Client: The target is a cystatin-B-like protein from Misgurnus anguillicaudatus: MASNWSSEKEATPEIQEICNRMKPFAEGSVGLTFSVFIAKQYIFQFNEDTHKMKYSIRVQGQDYYIHLEVAKSPVEELKFINCLLPRTADDPLPHF

The starting antibody Fv, numbered sequentially along each chain, is: VH: EVQLQQSGAELVRPGASVKLSCTASGFTSTKRYIHWVKQRPEQGLEWIGRINPGDGSTRYAPKFQDKATITADTSSNTAYLQLSSLTSEDTAVYYCTRLEPEDFELEEYWGQGTTLTVSS VL: DIQMTQTTSSLSASLGDRVTISCRASQDIEGLLNWYQQKPDGTVKLLIYYAKKLSSGVPSRFSGSGSGTDYSLTISNLEQEDIATYFCQQTGKLPYTFGGGTKVEIK

Here is the predicted structure of the unmutated complex.
């Protein structure tokens, strides 16, 4: 099966905004407060049958990296899916 | 230079078969669905079906299930629409289309259309 | 199949007018609605997807609205280049289906 995920892209202000909006949900999911939460790279996947967009984002924290998983649908706004930590800068972004 | 280039106009006899082509160039992925659409003046636009070039799977509108066969050749980035047992009802312009999703936008590209004339 | 109805098959308007084109679905399509422009030479361009979102490069004078079964396309300031036929399409349920089209002419 061929992956439908994009190649890695450098974060943009738009991706950082997504991260900022999802930050409270990520903090709640792991019981932590992130003092540093800077988007670095991301990949995305579009499902042509469901029209769902998924983002997998590498976020730099204070002491480690975080992988943030976010979904977006045509009729709903961004939705937090998962937060994976600790990560390193070299850990590949997950496909989910 | 993103484009879908379709094969040239066809004039064919009733009862024959024809195979139309759609070649994608300039796209970043070879795995996007290719859709086929039929247009007649009095019948408007009709979705025929689509192929997933990644695994070869197809879906068809019920009215085209016994008329159309969609295939793809990933080595040439080309999708094909074969129409069988041609009648005057098959006289139409046929388009291929493809989505190009970006981070925050969705684009859809259409080929230039191929005119098929079925004439006795 | 989901039927898509554009009750107005053709309309005439003056340059600079606000033009609204309607499209109705036979059942709820949850905003999975595209608008297309087909120029007289046959070229087709996606204008609006997901009912309200502009496709890349589409002028801001185009906008989409609606939900459920009732949708519309608005051209806020009609220009000469907007002479075309406009189609809606639902993409929520196979087979995908198109409206009959609305031809816009300038008079």
């Amino acid at each position: 099966m061929a992956s439908n995920w994009s190649s890695e892209k450098e974060a943009t202000p738009e991706i950082q905004e997504i991260c900022n909006r999802m930050k409270p949900f990520a903090e709640g999911s792991v019981g932590l407060t992130f003092s540093v939460f800077i988007a670095k790279q991301y990949i995305f996947q579009f499902n042509e049958d469901t029209h769902k967009m998924k983002y997998s984002i590498r976020v730099q924290g204070q002491d480690y990296y975080i992988h943030l998983e976010v979904a977006k649908s045509p009729v709903e706004e961004l939705k937090f899916i998962n937060c994976l930590l600790p990560r390193t800068a070299d850990d590949p972004l997950p496909h989910f | 230079e993103v484009q879908l280039q379709q094969s040239g106009a066809e004039l064919v006899r009733p009862g024959a078969s024809v195979k139309l082509s759609c070649t994608a160039s300039g796209f970043t992925s070879t795995k996007r669905y290719i859709h086929w659409v039929k247009q007649r003046p009095e019948q408007g636009l009709e979705w025929i079906g689509r192929i997933n070039p990644g695994d070869g799977s197809t879906r068809y509108a019920p009215k085209f299930q016994d008329k159309a066969t969609i295939t793809a050749d990933t080595s040439s980035n080309t999708a094909y629409l074969q129409l069988s047992s041609l009648t005057s009802e098959d006289t139409a312009v046929y388009y291929c289309t493809r989505l190009e999703p970006e981070d925050f936008e969705l684009e859809e590209y259409w080929g230039q259309g191929t005119t098929l004339t079925v004439s006795s | 199949d989901i039927q898509m109805t554009q009750t107005t098959s053709s309309l005439s308007a003056s340059l600079g007018d606000r033009v609204t084109i309607s499209c109705r679905a036979s059942q709820d399509i949850e905003g999975l609605l595209n608008w297309y422009q087909q120029k007289p030479d046959g070229t087709v361009k996606l204008l609006i997807y997901y009912a309200k979102k502009l496709s890349s490069g589409v002028p801001s004078r185009f906008s989409g609205s609606g939900s459920g079964t009732d949708y519309s396309l608005t051209i806020s300031n009609l220009e000469q280049e907007d002479i075309a036929t406009y189609f809606c399409q639902q993409t929520g349920k196979l087979p995908y289906t198109f409206g009959g089209g609305t031809k816009v002419e300038i008079k």

Consultant: All structures and outcomes here come from computational prediction, not from measurement.

Client: What does heavy-chain T to N at position 30, with D to E at position 103, do to binding?

Consultant: Predicted binding becomes stronger, and this becomes the working design. Neither residue at position 30 holds onto the target. E103, in CDR-H3, does what aspartate did: it hydrogen-bonds to target Y42, rests against Y42 and F44, and bonds to Y55 through its backbone. Heavy-chain L99 newly meets target F46, but the contacts don't show which mutation helps.

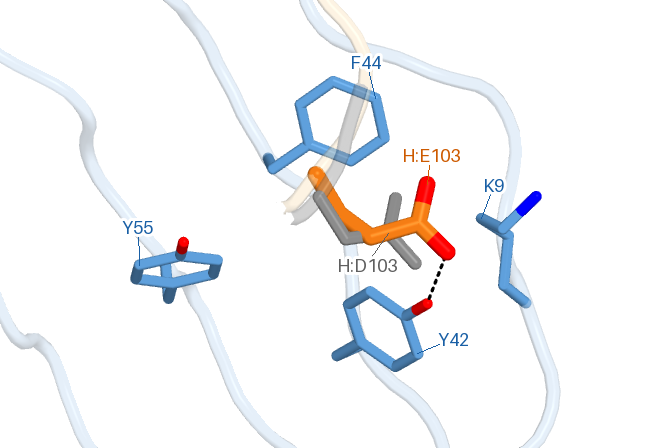
Heavy-chain D to E at position 103, with the old side chain gray, the new one orange, and target Y42, F44 and Y55 blue. These views use one predicted model apiece and draw its polar contacts as dashes; the text goes by what most predictions agree on, which may be fewer bonds.

Client: Is heavy-chain R to G at position 32, with P to L at position 101, an improvement or a regression?

Consultant: A large predicted regression. R32, in CDR-H1, forms a salt bridge with target E48 and a hydrogen bond to the F46 backbone, and glycine can supply neither. L101 extends proline's contact with target F46 to F44 and M53, but heavy-chain E103 loses F44 and Y55. The extra hydrophobic contact apparently cannot offset these losses.

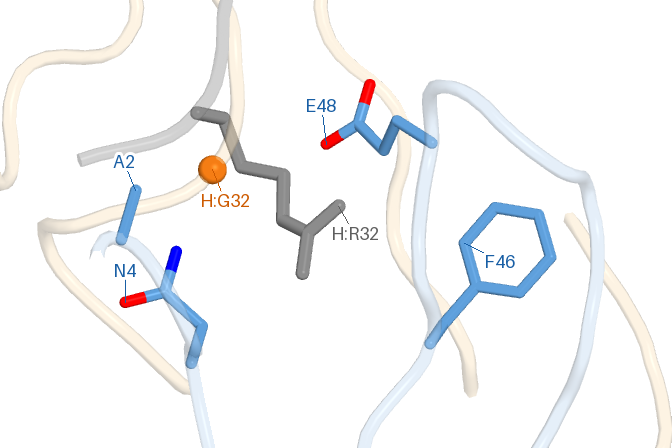
Heavy-chain R to G at position 32, with target F46 and E48.

Client: Tighter or looser after heavy-chain S to R at position 29 and P to F at position 101?

Consultant: Much looser, by prediction. R29 gives up serine's hydrogen bond to target N4. F101 keeps target F46 and reaches E48, while heavy-chain R32 loses its hold on both. The bulky ring may displace that arginine, and a few new light-chain contacts don't compensate.

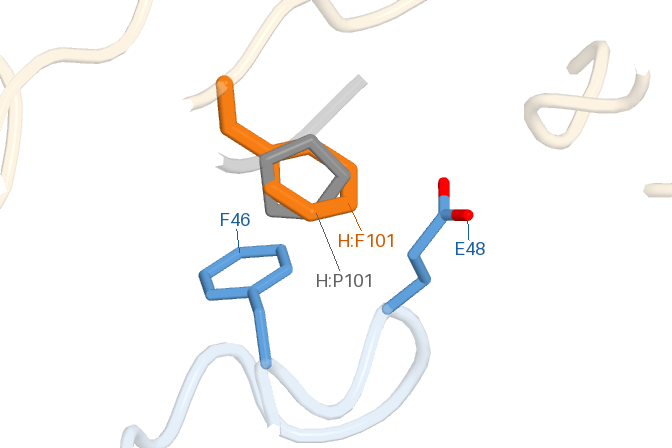
Heavy-chain P to F at position 101, with target F46 and E48.

Client: What follows from heavy-chain Y to A at position 33 and E to D at position 103, plus light-chain Y to R at position 96?

Consultant: Modelled binding becomes much weaker. Y33 lies against target A2, E48 and D49 and hydrogen-bonds to D49, whereas alanine retains only the E48 contacts. D103 keeps glutamate's contacts, and light-chain R96 adds a bond to the target E48 backbone. Losing the tyrosine is the likeliest cause, though heavy-chain S29 and R32 also lose hydrogen bonds.

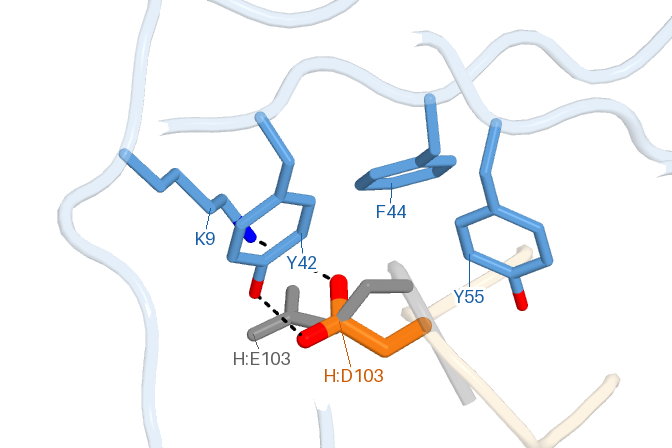
Heavy-chain E to D at position 103, with target Y42, F44 and Y55.

Client: Do heavy-chain Y to N at position 33 and E to R at position 102, with light-chain L to M at position 32, improve on the working design?

Consultant: No, they are a predicted regression. Asparagine is polar but short, and loses target A2 and D49. Position 102 only grazes target F44 and M53 with either charge, and light-chain M32 covers target H51 and P74 as leucine did. Suspicion again falls on position 33.

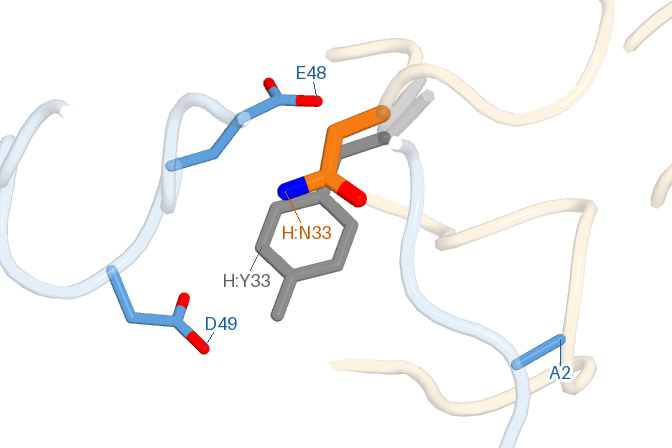
Heavy-chain Y to N at position 33, with target A2, E48 and D49.

Client: Tighter or looser with heavy-chain Y to M at position 33 and E to R at position 102?

Consultant: Far looser in the prediction. Methionine is longer than asparagine but also misses target A2 and D49, and R102 remains peripheral. Tyrosine's ring and hydroxyl seem to matter more than length, although the contacts don't clearly explain why this variant suffers more than the previous one.

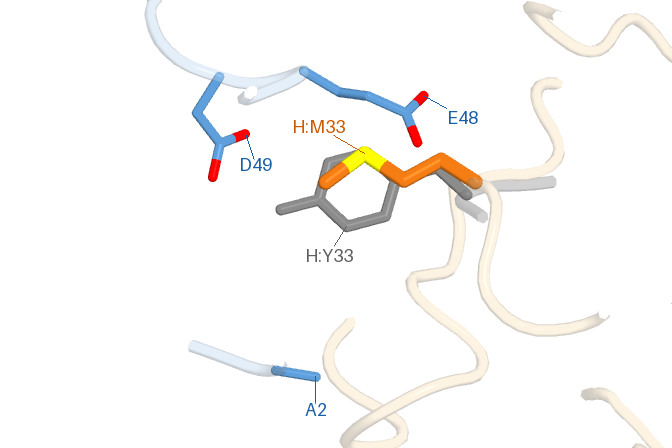
Heavy-chain Y to M at position 33, with target A2, E48 and D49.

Client: How is binding affected by heavy-chain Y to I at position 33 and F to Y at position 104?

Consultant: It is predicted to become much weaker. The complex is too uncertain to read new contacts from. Isoleucine lacks the hydroxyl that bonded to target D49. F104 sits against target E14, I15, I18 and Y55, a largely hydrophobic patch where an added hydroxyl might fit poorly. Either mutation could be responsible.

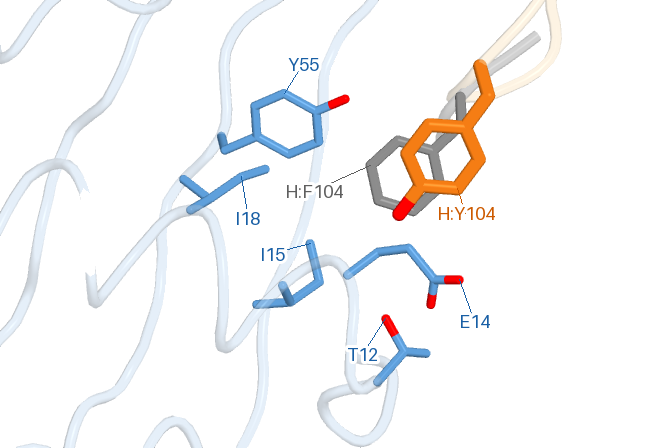
Heavy-chain F to Y at position 104, with target E14, I15, I18 and Y55.

Client: Improvement or regression for heavy-chain L to W at position 99 and E to L at position 102?

Consultant: A large computed regression. L99 touches target F46 and E48; tryptophan keeps F46 but trades E48 for H51. L102 stays on the fringe. Some contacts appear elsewhere, but heavy-chain S29 and R32 lose hydrogen bonds and light-chain L32 leaves target H51, suggesting that the large ring disturbs its neighbours.

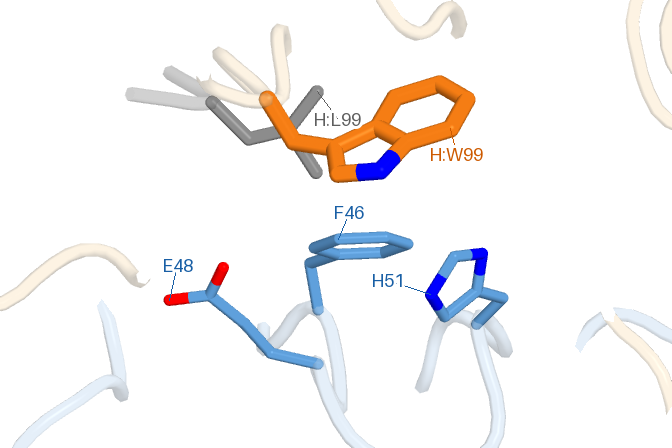
Heavy-chain L to W at position 99, with target F46, E48 and H51.

Client: Tighter or looser after heavy-chain P to V at position 101 and light-chain T to I at position 91?

Consultant: Tighter, as predicted, and both mutations enter the working design. Compact V101 keeps proline's contact with target F46, though heavy-chain L99 loses its own. Light-chain I91, in CDR-L3, retains a backbone bond to target H51 and now also presses against that residue. That added nonpolar contact may explain the gain, but neither mutation is tested alone.

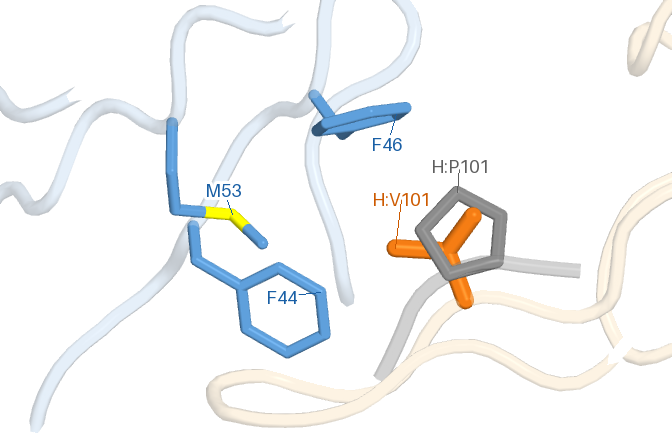
Heavy-chain P to V at position 101, with target F44, F46 and M53.

Client: What is the effect of heavy-chain E to Q at position 103 and F to T at position 104, with light-chain L to G at position 32?

Consultant: Expected binding becomes much weaker. Q103 keeps target Y42 and Y55 and exchanges F44 for T12. Small, polar T104 scarcely reaches the patch phenylalanine filled, and light-chain G32 abandons target H51 and P74. Stripping two hydrophobic side chains probably accounts for the drop.

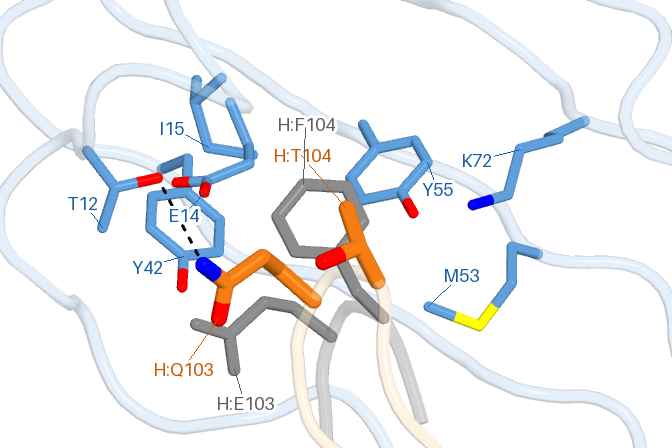
Heavy-chain E to Q at position 103 and F to T at position 104, with target T12, E14, I15, Y42 and Y55.

Client: Are heavy-chain E to D at position 103 and L to F at position 106, with light-chain L to F at position 32, a step forward or back?

Consultant: A long step back in the prediction. D103 gains a salt bridge with target K9 and keeps Y42, but loses F44 and the backbone bond to Y55. Heavy-chain F106 adds target M53 to its F46 contact, and light-chain F32 adds V75. CDR-H3 may be shifted out of place despite these additions.

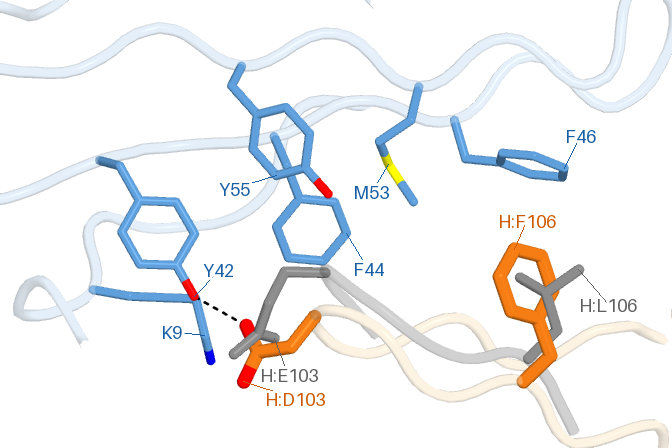
Heavy-chain E to D at position 103 and L to F at position 106, with target K9, Y42, F44, F46, M53 and Y55.

Client: Tighter or looser with light-chain E to M at position 30 and Y to I at position 50?

Consultant: Looser, by prediction. I50, in CDR-L2, still touches target H51 and P74 but cannot make tyrosine's hydrogen bond to H51. M30 largely lets go of target V75. Those losses seem to outweigh new salt bridges to target K9 and E76.

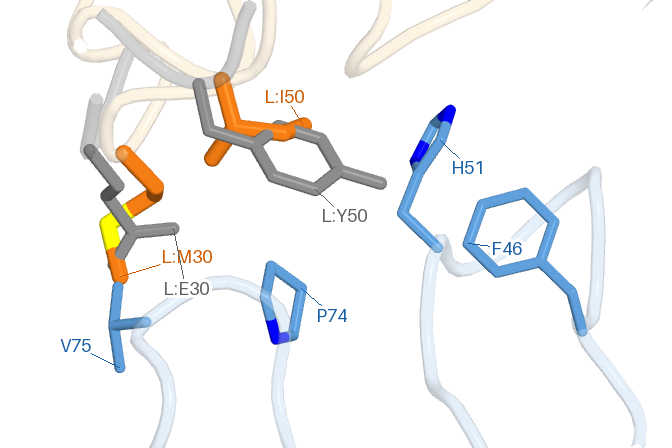
Light-chain Y to I at position 50 and E to M at position 30, with target H51, P74 and V75.

Client: What happens with heavy-chain Y to S at position 33, H to F at position 35 and L to N at position 106?

Consultant: Predicted binding becomes much weaker. S33 bonds to target E48 but no longer reaches D49. F35 loses histidine's faint touch on E48, and polar N106 hardly meets target F46, where leucine rested. Heavy-chain R32 also loses its salt bridge, so the damage is probably shared.

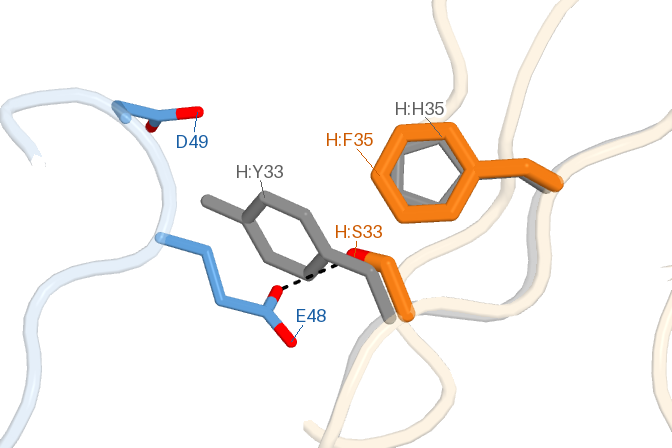
Heavy-chain Y to S at position 33 and H to F at position 35, with target E48 and D49.

Client: Improvement or regression for heavy-chain S to N at position 29 and K to P at position 31, plus light-chain L to Y at position 32?

Consultant: Neither; it is predicted to perform about on par, and the working design stays. Both heavy-chain positions contribute little contact here. Light-chain Y32 keeps target H51 and P74 and adds V75, so this site seems to accept a ring without obvious benefit.

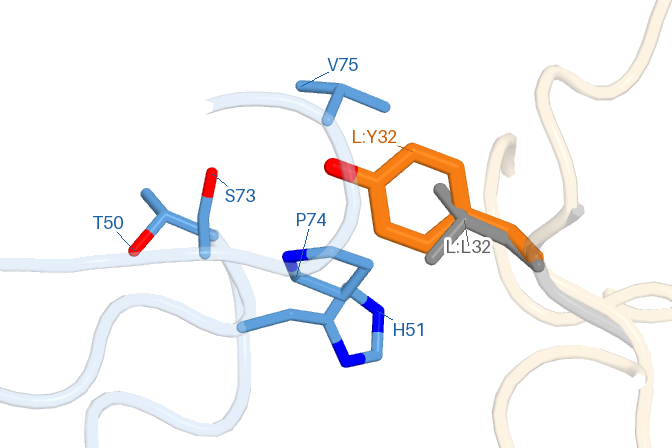
Light-chain L to Y at position 32, with target H51, P74 and V75.

Client: Tighter or looser after heavy-chain R to H at position 32 and R to Y at position 50?

Consultant: Much looser, as modelled. H32 still touches target E48 but loses the salt bridge and the bond to the F46 backbone. Heavy-chain Y50 replaces a salt bridge to target D49 with a hydrogen bond. This acidic loop appears to need positive partners, and both arginines are gone.

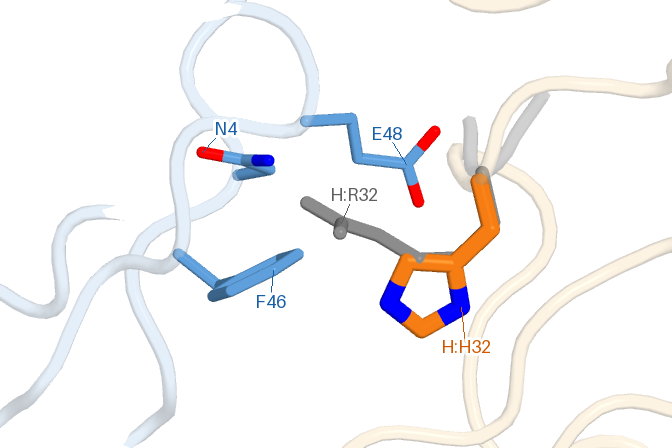
Heavy-chain R to H at position 32, with target F46 and E48.

Client: What consequence does heavy-chain E to P at position 103 have, alongside light-chain E to K at position 30 and Y to R at position 96?

Consultant: Predicted binding becomes stronger, and all three join the working design. P103 gives up the hydrogen bond to target Y42 but still lies against Y42 and F44, with its backbone bonded to Y55. Proline may also stiffen the loop. K30 keeps target V75, and R96 reaches the E48 backbone, which tyrosine did not. Added positive charge plausibly suits that acidic region, though R96 also appeared in an earlier, losing variant and cannot be credited alone.

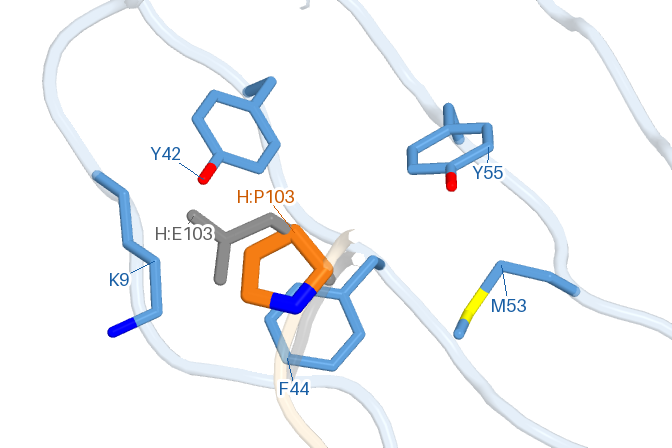
Heavy-chain E to P at position 103, with target Y42, F44 and Y55.

Client: Is heavy-chain T to S at position 28, with L to I at position 99, an improvement or a regression?

Consultant: A predicted regression. Position 28 stays clear of the target, while I99 keeps target E48 and adds F46. The contacts don't explain the decline.

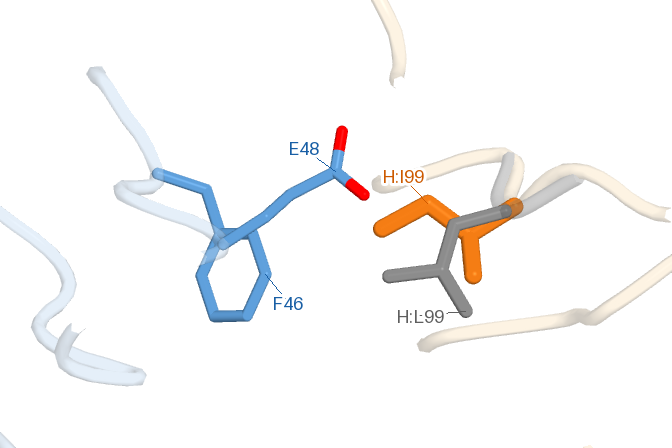
Heavy-chain L to I at position 99, with target F46 and E48.

Client: Tighter or looser with heavy-chain E to D at position 102 and L to D at position 106?

Consultant: Looser in the prediction. D102 loses only marginal contacts, but D106 leaves target F46, whose aromatic ring is a poor partner for a carboxylate. Heavy-chain P103 loses its backbone bond to target Y55 and F104 its contact there, suggesting that the loop shifts.

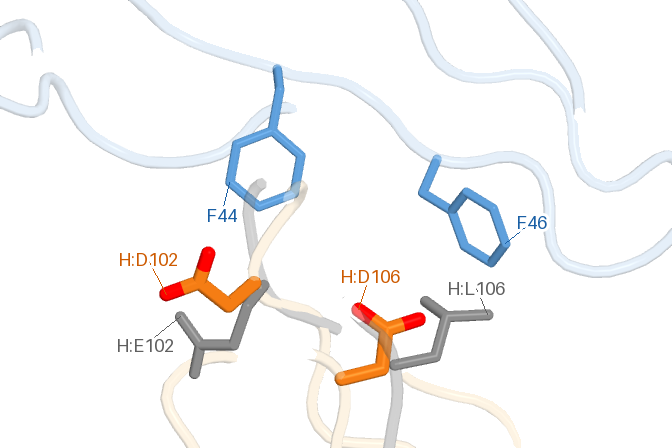
Heavy-chain E to D at position 102 and L to D at position 106, with target F44 and F46.

Client: Which design is best overall?

Consultant: The working design with heavy-chain N30, V101 and P103 and light-chain K30, I91 and R96. It is predicted to bind far better than the start, with a confidently modelled interface: VH: EVQLQQSGAELVRPGASVKLSCTASGFTSNKRYIHWVKQRPEQGLEWIGRINPGDGSTRYAPKFQDKATITADTSSNTAYLQLSSLTSEDTAVYYCTRLEVEPFELEEYWGQGTTLTVSS VL: DIQMTQTTSSLSASLGDRVTISCRASQDIKGLLNWYQQKPDGTVKLLIYYAKKLSSGVPSRFSGSGSGTDYSLTISNLEQEDIATYFCQQIGKLPRTFGGGTKVEIK

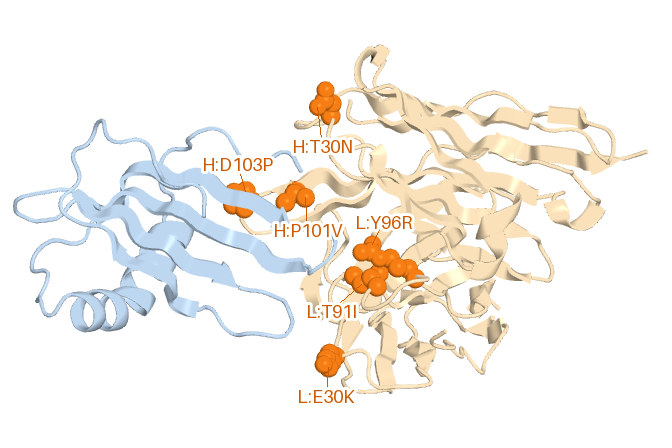
The final complex, with the target pale blue, the binder pale orange, and side chains that differ from the start as orange spheres.

Client: What does this target want from a binder?

Consultant: Around target E48 and D49, the predictions favor positive charge and hydrogen-bond donors: heavy-chain R32, Y33 and R50, and light-chain R96. Along target Y42, F44 and F46, they favor modest nonpolar side chains, heavy-chain V101, P103 and L106, with the backbone at 103 bonded to Y55. Heavy-chain F104 covers target I15, I18 and Y55. Target H51 and P74 suit light-chain Y50, with its hydrogen bond, and hydrophobic support from L32 and I91.

Because the mutations come in groups, individual roles remain inferences. Still, the predictions argue against replacing heavy-chain R32 or Y33, putting large rings at heavy-chain 99 or 101, and putting small polar residues at heavy-chain 104 or 106. Extra contacts seem worth little when they cost the established ones.